# Substitutions in an antibody Fv against a CHCC-type zinc finger protein

The target is a zinc finger CHCC-type domain-containing protein from Hyphomicrobiales.

Target sequence: MAENQTPHFQNTDGHSEIEIPVKKFKCIGAYPPHDHPHIFLDMGKNKNIVCPYCSTKFTLNETLSARETIPTNCVVEQ

Starting Fv: VH: EVQLVESGGGLVQPDGSLRLSCAVSGYSFSSYYAMNWIRQAPGKGLEWVASVFGTGNTFYNPSVKGRITISRDDSKNTFYLQMNSLRAEDTAVYYCARSPFKNGEGGLGVWGQGTLVTVSS VL: DIQLTQSPSSLSASVGDRVTITCRASQSLNFLGYNYLNWYQQKPGKAPKLLIYAADELKSGVPSRFSGSGSGTDFTLTISSLQPEDFATYYCQQGFFELQTFGQGTKVEIK

Folding the sequences together gives this model.
Amino acid sequence: MAENQTPHFQNTDGHSEIEIPVKKFKCIGAYPPHDHPHIFLDMGKNKNIVCPYCSTKFTLNETLSARETIPTNCVVEQ
Amino acid sequence: EVQLVESGGGLVQPDGSLRLSCAVSGYSFSSYYAMNWIRQAPGKGLEWVASVFGTGNTFYNPSVKGRITISRDDSKNTFYLQMNSLRAEDTAVYYCARSPFKNGEGGLGVWGQGTLVTVSS
Amino acid sequence: DIQLTQSPSSLSASVGDRVTITCRASQSLNFLGYNYLNWYQQKPGKAPKLLIYAADELKSGVPSRFSGSGSGTDFTLTISSLQPEDFATYYCQQGFFELQTFGQGTKVEIK
Repeated sequence: MAENQTPHFQNTDGHSEIEIPVKKFKCIGAYPPHDHPHIFLDMGKNKNIVCPYCSTKFTLNETLSARETIPTNCVVEQ
Repeated sequence: EVQLVESGGGLVQPDGSLRLSCAVSGYSFSSYYAMNWIRQAPGKGLEWVASVFGTGNTFYNPSVKGRITISRDDSKNTFYLQMNSLRAEDTAVYYCARSPFKNGEGGLGVWGQGTLVTVSS
Repeated sequence: DIQLTQSPSSLSASVGDRVTITCRASQSLNFLGYNYLNWYQQKPGKAPKLLIYAADELKSGVPSRFSGSGSGTDFTLTISSLQPEDFATYYCQQGFFELQTFGQGTKVEIK
């Protein structure tokens, strides 16, 4: 998958958990200029993963559409 | 003024072990900064080795993963690089350096003076 | 991972010359308008010193003859009028998208 096509998620608002529709993604933490190093995360066989930079827990929710998160608006629009 | 001082370098045999220290003065460790080890082989460029972040999470160059461990001791304001199974290619000056946690606030802005590790049979 | 390639690998210049060094990244370093590329100066026997961060932000205390420019994959460090203390090796670096990487360095020597 090309770098620009990998879904990116953000947690500027500091949620403890974000539900996302995919297992493979990038976390940026807060929006620039407050972002941490952008990290590729893969849940593998699990239904969740914790970002090692910002400690956000991302949980798979396969009922979400490709641009949907819970809480809303955690997708980075590129 | 923040200062970083490396120590623990020296001559070591192949397959040997060594622990480097980076003593930090002028601030306490915090979530606002990451601590990094950068190395430079004689006559060569800079290579990132490992980082530890304010969350305690650690990251490694794949070339050294499994042989090298970064850690920190907040009560001593010191962080460490434990190096095992050393090889000739690990010969380098090892620098510790501080970076901001957040990308838009700068790069590796504070450096120590380095400590030399020589791996020789 | 992201590879950084500097050009030239070395150069000879005289005091007063305008010097430019380029750094090319294997992937774009632009994200939402921010370019995550830093520049360092290193003199023999000394630790590197940060000059420029975020592609074009001059670190406090660095002389204004140093400037950075570029976006995406192509970046330039410029020294507008080379001084005797500027003979050194210069490195570009990134650590914001993947594992941290440095360019191979550019040595600036006295002609």

All structures and outcomes here are computed predictions, untested by experiment.

## CDR-H2 and the light-chain loops

The first design puts tyrosine in place of H:Phe59 and glutamate in place of L:Gly95. (H: and L: mark the binder's heavy and light chains, target residues have no prefix, and each chain is numbered sequentially.) The phenylalanine, in CDR-H2, rests on Pro52 and Tyr53, while the glycine, in CDR-L3, grazes Pro37. Predicted affinity falls, so the starting Fv remains the incumbent, the best design so far. The variant cannot be placed reliably on the target, and neither substitution can be singled out.

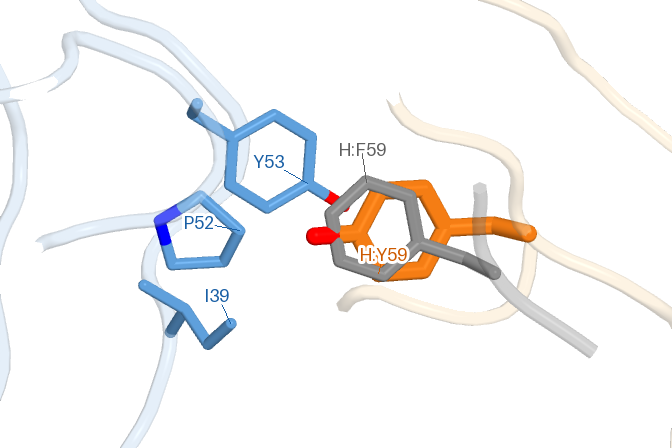
Tyrosine in place of H:Phe59 near Ile39, Pro52 and Tyr53, with the old side chain gray, the new one orange and target residues blue. The close-ups each come from a single predicted structure, whose polar contacts are dashed; only those that persist from model to model count as bonds in the text.

Next comes phenylalanine in place of L:Leu32, a CDR-L1 residue lying against Tyr31, Pro32 and Val76. The substitution is predicted to be tolerated, but is not kept. The ring retains those partners and also reaches Gln78, so wider contact need not mean a better design.

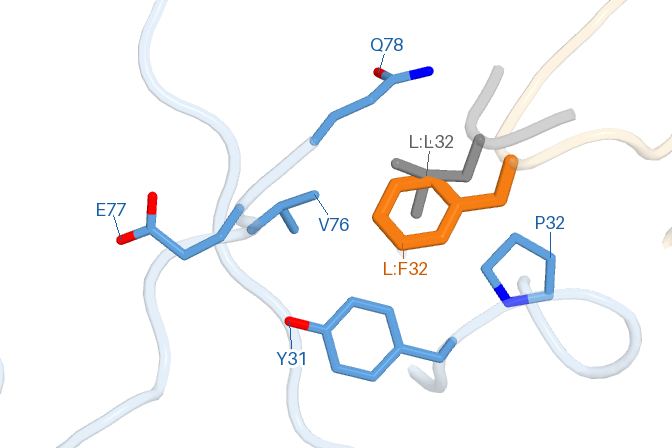
Phenylalanine in place of L:Leu32, with Tyr31, Pro32, Val76 and Gln78.

In CDR-L3, aspartate goes in place of L:Phe97, which leans on His38. This is expected to help, and the design becomes the incumbent. The aspartate only brushes Pro37 and His38, but H:Lys102 gains a hydrogen bond to the His34 backbone and L:Phe31 reaches Gln78. Shedding a bulky ring may let the other loops settle more favorably.

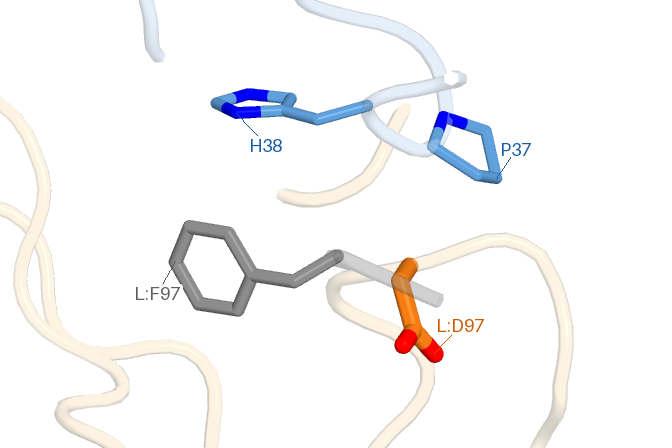
Aspartate in place of L:Phe97, with Pro37 and His38.

Aspartate is then tried in place of L:Gly95, the glycine grazing Pro37. It is predicted to be harmful and is dropped. The aspartate finds no lasting partner, while in CDR-H3, H:Lys102 loses His34 and H:Asn103 loses its backbone hydrogen bond with Asp35. Added bulk or charge here probably disturbs the neighboring loop.

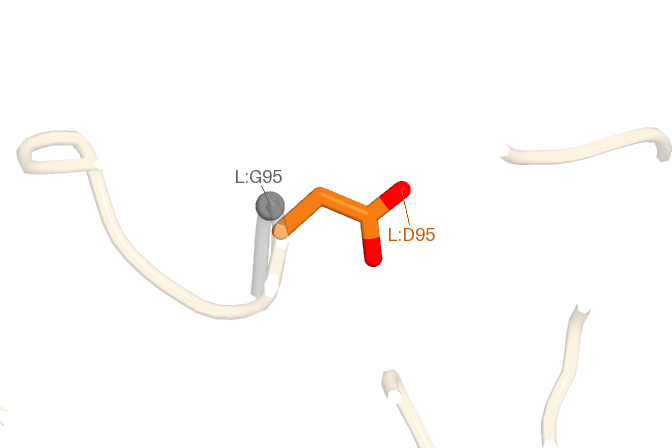
Aspartate in place of L:Gly95, with no target residue near enough to draw.

Another design combines aspartate in place of L:Gly95 with tyrosine in place of L:Phe96, which lies against His38 and shares a backbone hydrogen bond with it. Predicted affinity falls below the incumbent's. Tyrosine preserves both interactions, but the CDR-H3 hydrogen bonds to His34 and Asp35 vanish again, pointing to the aspartate, which has that effect alone.

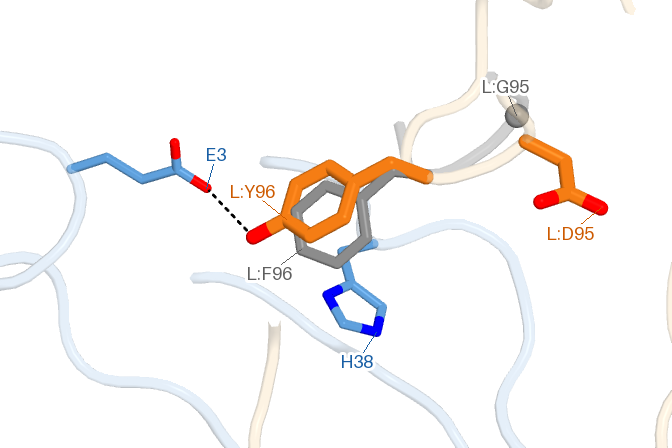
Tyrosine in place of L:Phe96 and aspartate in place of L:Gly95, with Glu3 and His38.

Tyrosine in place of L:Phe96, beside His38, is now paired with serine in place of L:Asn30, a CDR-L1 residue without persistent target contact. The pair is predicted to be harmless, and the incumbent stands. Serine stays clear of the target and tyrosine holds His38. H:Phe53 leaves Pro37 and H:Lys102 loses its hydrogen bond, apparently at little cost.

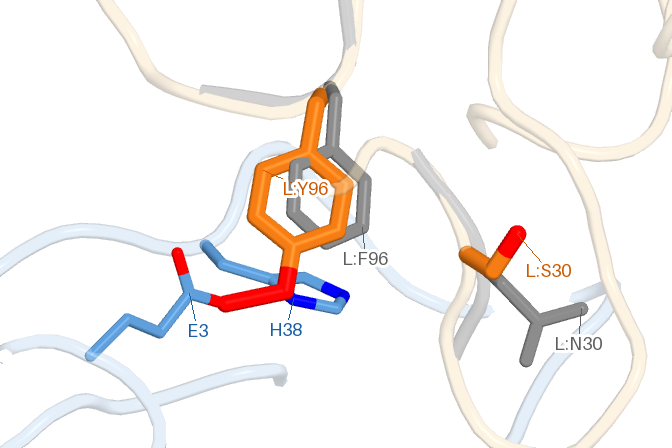
Tyrosine in place of L:Phe96 and serine in place of L:Asn30, with Glu3 and His38.

## Around Pro33, His34 and Asp35

Glutamine goes in place of H:Lys102, which lies along His34 and hydrogen-bonds to its backbone. Predicted affinity is essentially unchanged, so lysine stays. Glutamine also touches His34 and hydrogen-bonds to it, suggesting that the positive charge is dispensable.

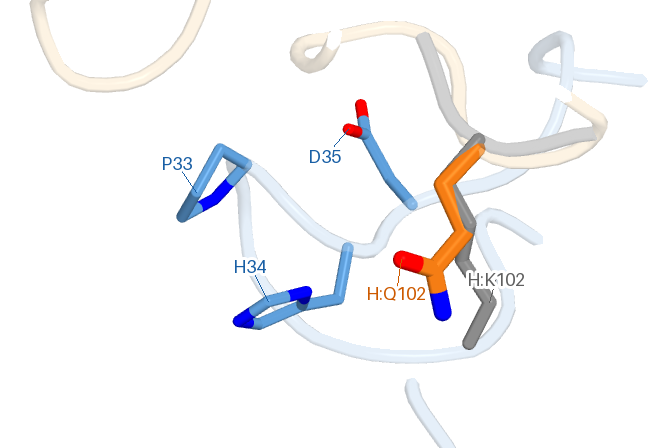
Glutamine in place of H:Lys102, with Pro33, His34 and Asp35.

The next design has aspartate in place of H:Phe59, the ring on Pro52 and Tyr53, and lysine in place of L:Tyr36, a CDR-L1 residue that rests on Asp35 and hydrogen-bonds to it. Together they are predicted to be severely damaging and are discarded. The lysine forms a salt bridge with Asp35, and the new aspartate hydrogen-bonds to Tyr53. However, position H:59 no longer covers Pro52, H:Asn57 loses its bond to that proline's backbone, and H:Lys102 leaves His34. Charged groups must shed water to enter an interface, and the new bonds may not repay that cost.

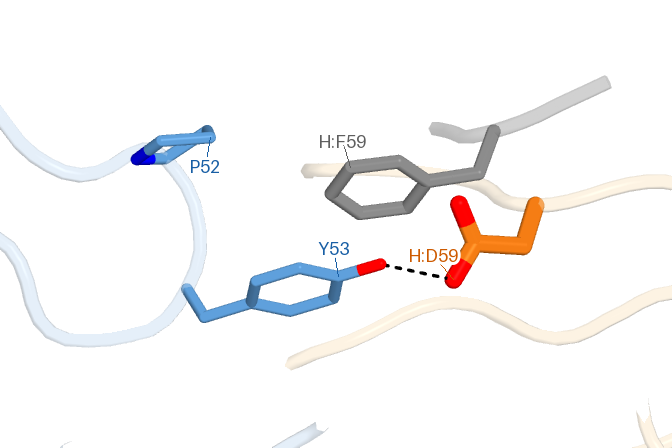
Aspartate in place of H:Phe59, with Pro52 and Tyr53.

Arginine in place of H:Lys102 comes with tryptophan in place of L:Phe96, changing the partners of His34 and His38 respectively. Predicted affinity falls sharply, and neither is kept. Arginine touches His34 without the hydrogen bond, tryptophan keeps the His38 interactions, and H:Phe53 loses Pro37. Similar losses were tolerated earlier, so the contacts do not explain this fall. Crowding by either larger side chain is possible.

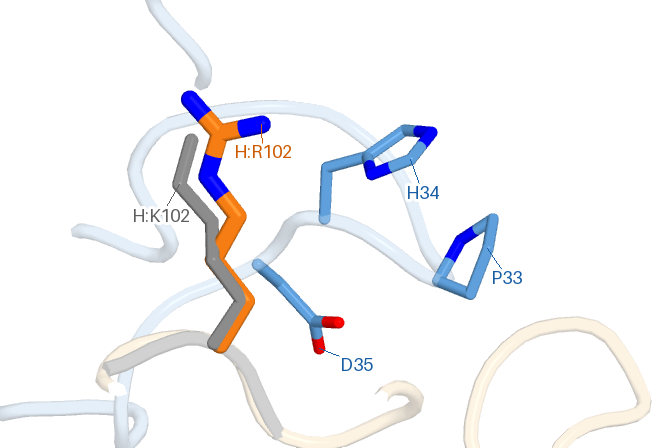
Arginine in place of H:Lys102, with Pro33, His34 and Asp35.

Alanine goes in place of H:Gly104, whose backbone hydrogen-bonds to that of Pro33, along with serine in place of the noncontacting L:Asn30. The combination is predicted to be advantageous, and both enter the incumbent. Alanine keeps the bond and adds packing against Pro33, although H:Asn103 loses a hydrogen bond to the His36 backbone. A methyl group meeting the proline ring is a plausible cause, since serine still has no stable partner, but alanine is not tested alone.

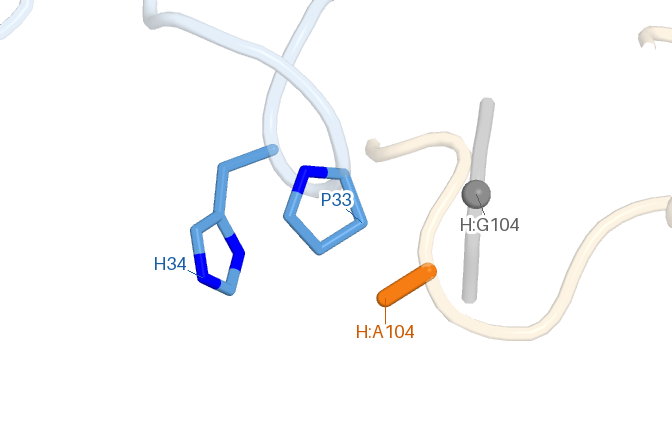
Alanine in place of H:Gly104, with Pro33 and His34.

## The light-chain rings beside His38

Serine is tried in place of L:Phe31, which nestles among His8, Ile28, Pro32, His38, Val76 and Gln78. This is expected to hurt badly, and phenylalanine stays. No trustworthy arrangement of the complex emerges. A small polar side chain presumably cannot cover this broad, substantially nonpolar patch.

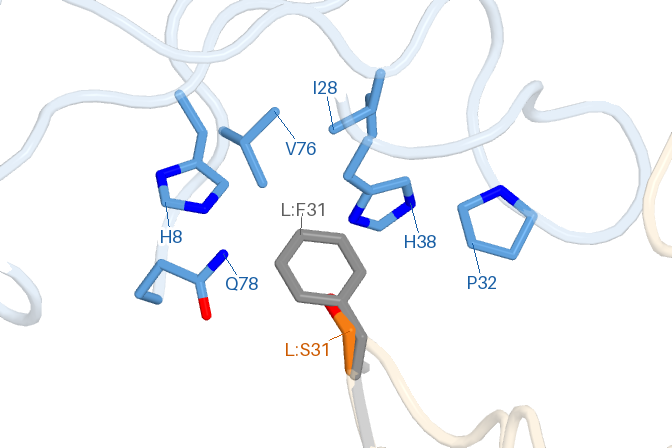
Serine in place of L:Phe31, with His8, Ile28, Pro32, His38, Val76 and Gln78.

Tyrosine in place of L:Phe96, the partner of His38, now appears by itself. Predicted affinity holds level, leaving the incumbent unchanged. Packing and the backbone hydrogen bond both persist, so the added hydroxyl seems to be accommodated without contributing.

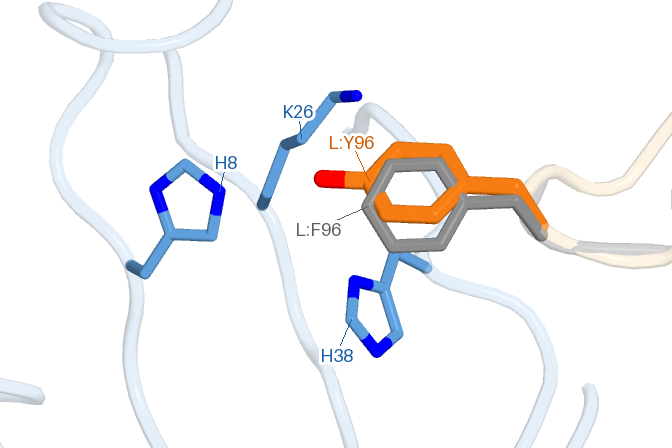
Tyrosine in place of L:Phe96, with His8, Lys26 and His38.

## The partners of Pro52 and Asp35

One design puts serine in place of H:Asn57 and proline in place of L:Gln100. The asparagine, in CDR-H2, touches Pro52 and hydrogen-bonds to its backbone, while the glutamine, in CDR-L3, has no regular target contact. Predicted affinity rises, and both substitutions carry forward. Serine keeps the hydrogen bond without the packing, and proline stays off the target. The shorter side chain might fit better, or proline might stiffen its loop, but the contacts do not settle the matter.

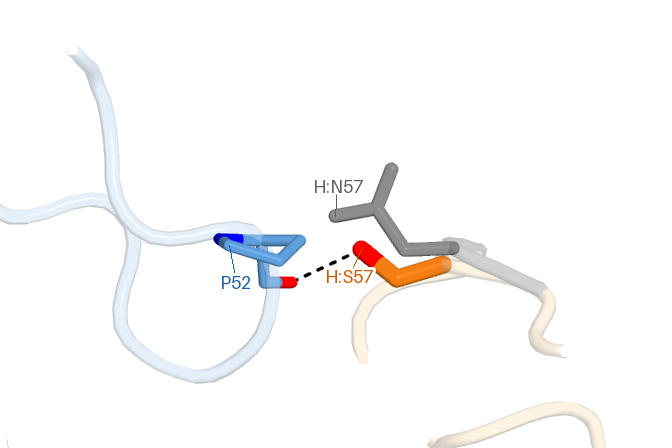
Serine in place of H:Asn57, with Pro52.

Threonine then goes in place of L:Tyr36, which meets Asp35 through both packing and a hydrogen bond. The substitution is predicted to be very harmful and is set aside. Threonine makes no lasting target contact. It has a hydroxyl too, but is probably too short to deliver it to the carboxylate.

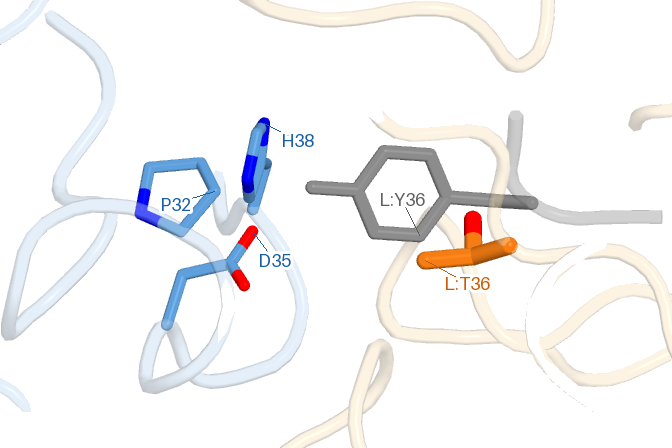
Threonine in place of L:Tyr36, with Pro32, Asp35 and His38.

Lysine in place of L:Tyr36, again facing Asp35, is tried alone. Predicted affinity falls steeply, so tyrosine stays. The salt bridge forms, but tyrosine's packing is gone, as is the backbone bond between H:Asn103 and Asp35. Taken with threonine, this suggests that the site needs a rigid ring holding a hydrogen-bond donor at the proper distance, which opposite charge cannot replace.

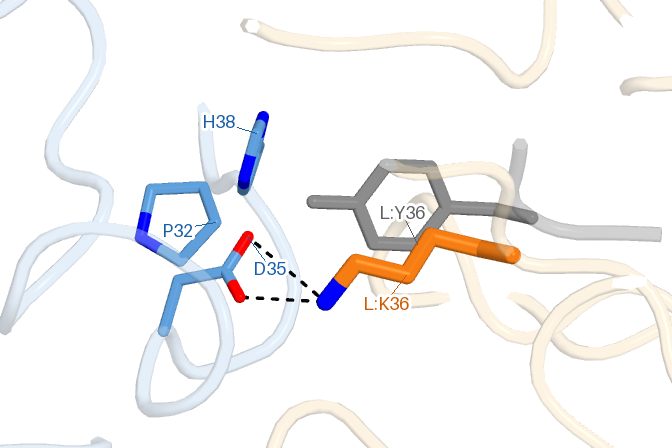
Lysine in place of L:Tyr36, with Pro32, Asp35 and His38.

Isoleucine goes in place of H:Phe59, which spans Pro52 and Tyr53. This is predicted to be damaging, and the incumbent holds. Isoleucine touches only Tyr53. Hydrophobicity alone seems insufficient, perhaps because a branched side chain lacks the ring's flat reach.

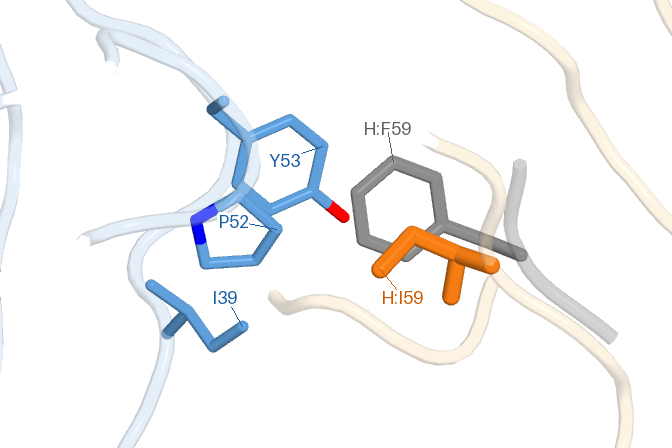
Isoleucine in place of H:Phe59, with Ile39, Pro52 and Tyr53.

## The whole interface

The best design overall carries H:Ser57, H:Ala104, L:Ser30, L:Asp97 and L:Pro100. It is predicted to be far better than the starting Fv, with moderate confidence in the modelled interface.

Its sequence: VH: EVQLVESGGGLVQPDGSLRLSCAVSGYSFSSYYAMNWIRQAPGKGLEWVASVFGTGSTFYNPSVKGRITISRDDSKNTFYLQMNSLRAEDTAVYYCARSPFKNAEGGLGVWGQGTLVTVSS VL: DIQLTQSPSSLSASVGDRVTITCRASQSLSFLGYNYLNWYQQKPGKAPKLLIYAADELKSGVPSRFSGSGSGTDFTLTISSLQPEDFATYYCQQGFDELPTFGQGTKVEIK

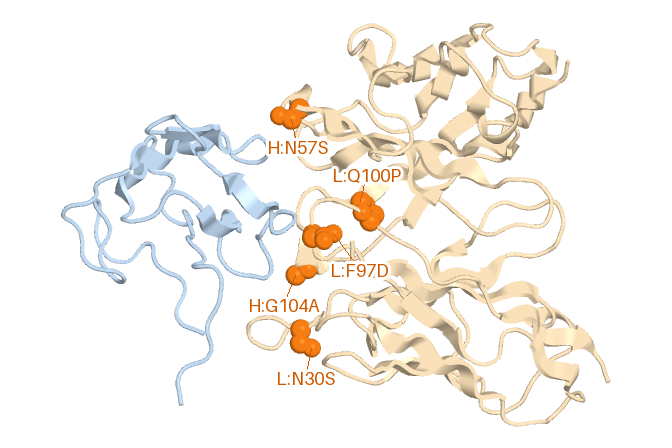
The whole final complex, with the target pale blue, the binder pale orange and side chains that differ from the start as orange spheres.

The predictions favor three aromatic anchors: phenylalanine at L:31 for the patch around Ile28 and Pro32, tyrosine at L:36 for Asp35, and phenylalanine at H:59 across Pro52 and Tyr53. H:Phe53, L:Leu32 and L:Tyr34 add packing against the target's proline-rich loops. Hydrogen bonds to the target's backbone link H:Asn103 to Asp35, L:Phe96 to His38 and H:Ser57 to Pro52.

Around these anchors, the predictions favor aspartate at L:97, alanine at H:104 together with serine at L:30, and serine at H:57 together with proline at L:100. They tolerate phenylalanine at L:32, tyrosine at L:96 and glutamine at H:102. They argue against exchanging the anchoring rings for smaller or charged side chains, putting an acidic residue at L:95, and enlarging H:102 and L:96 together.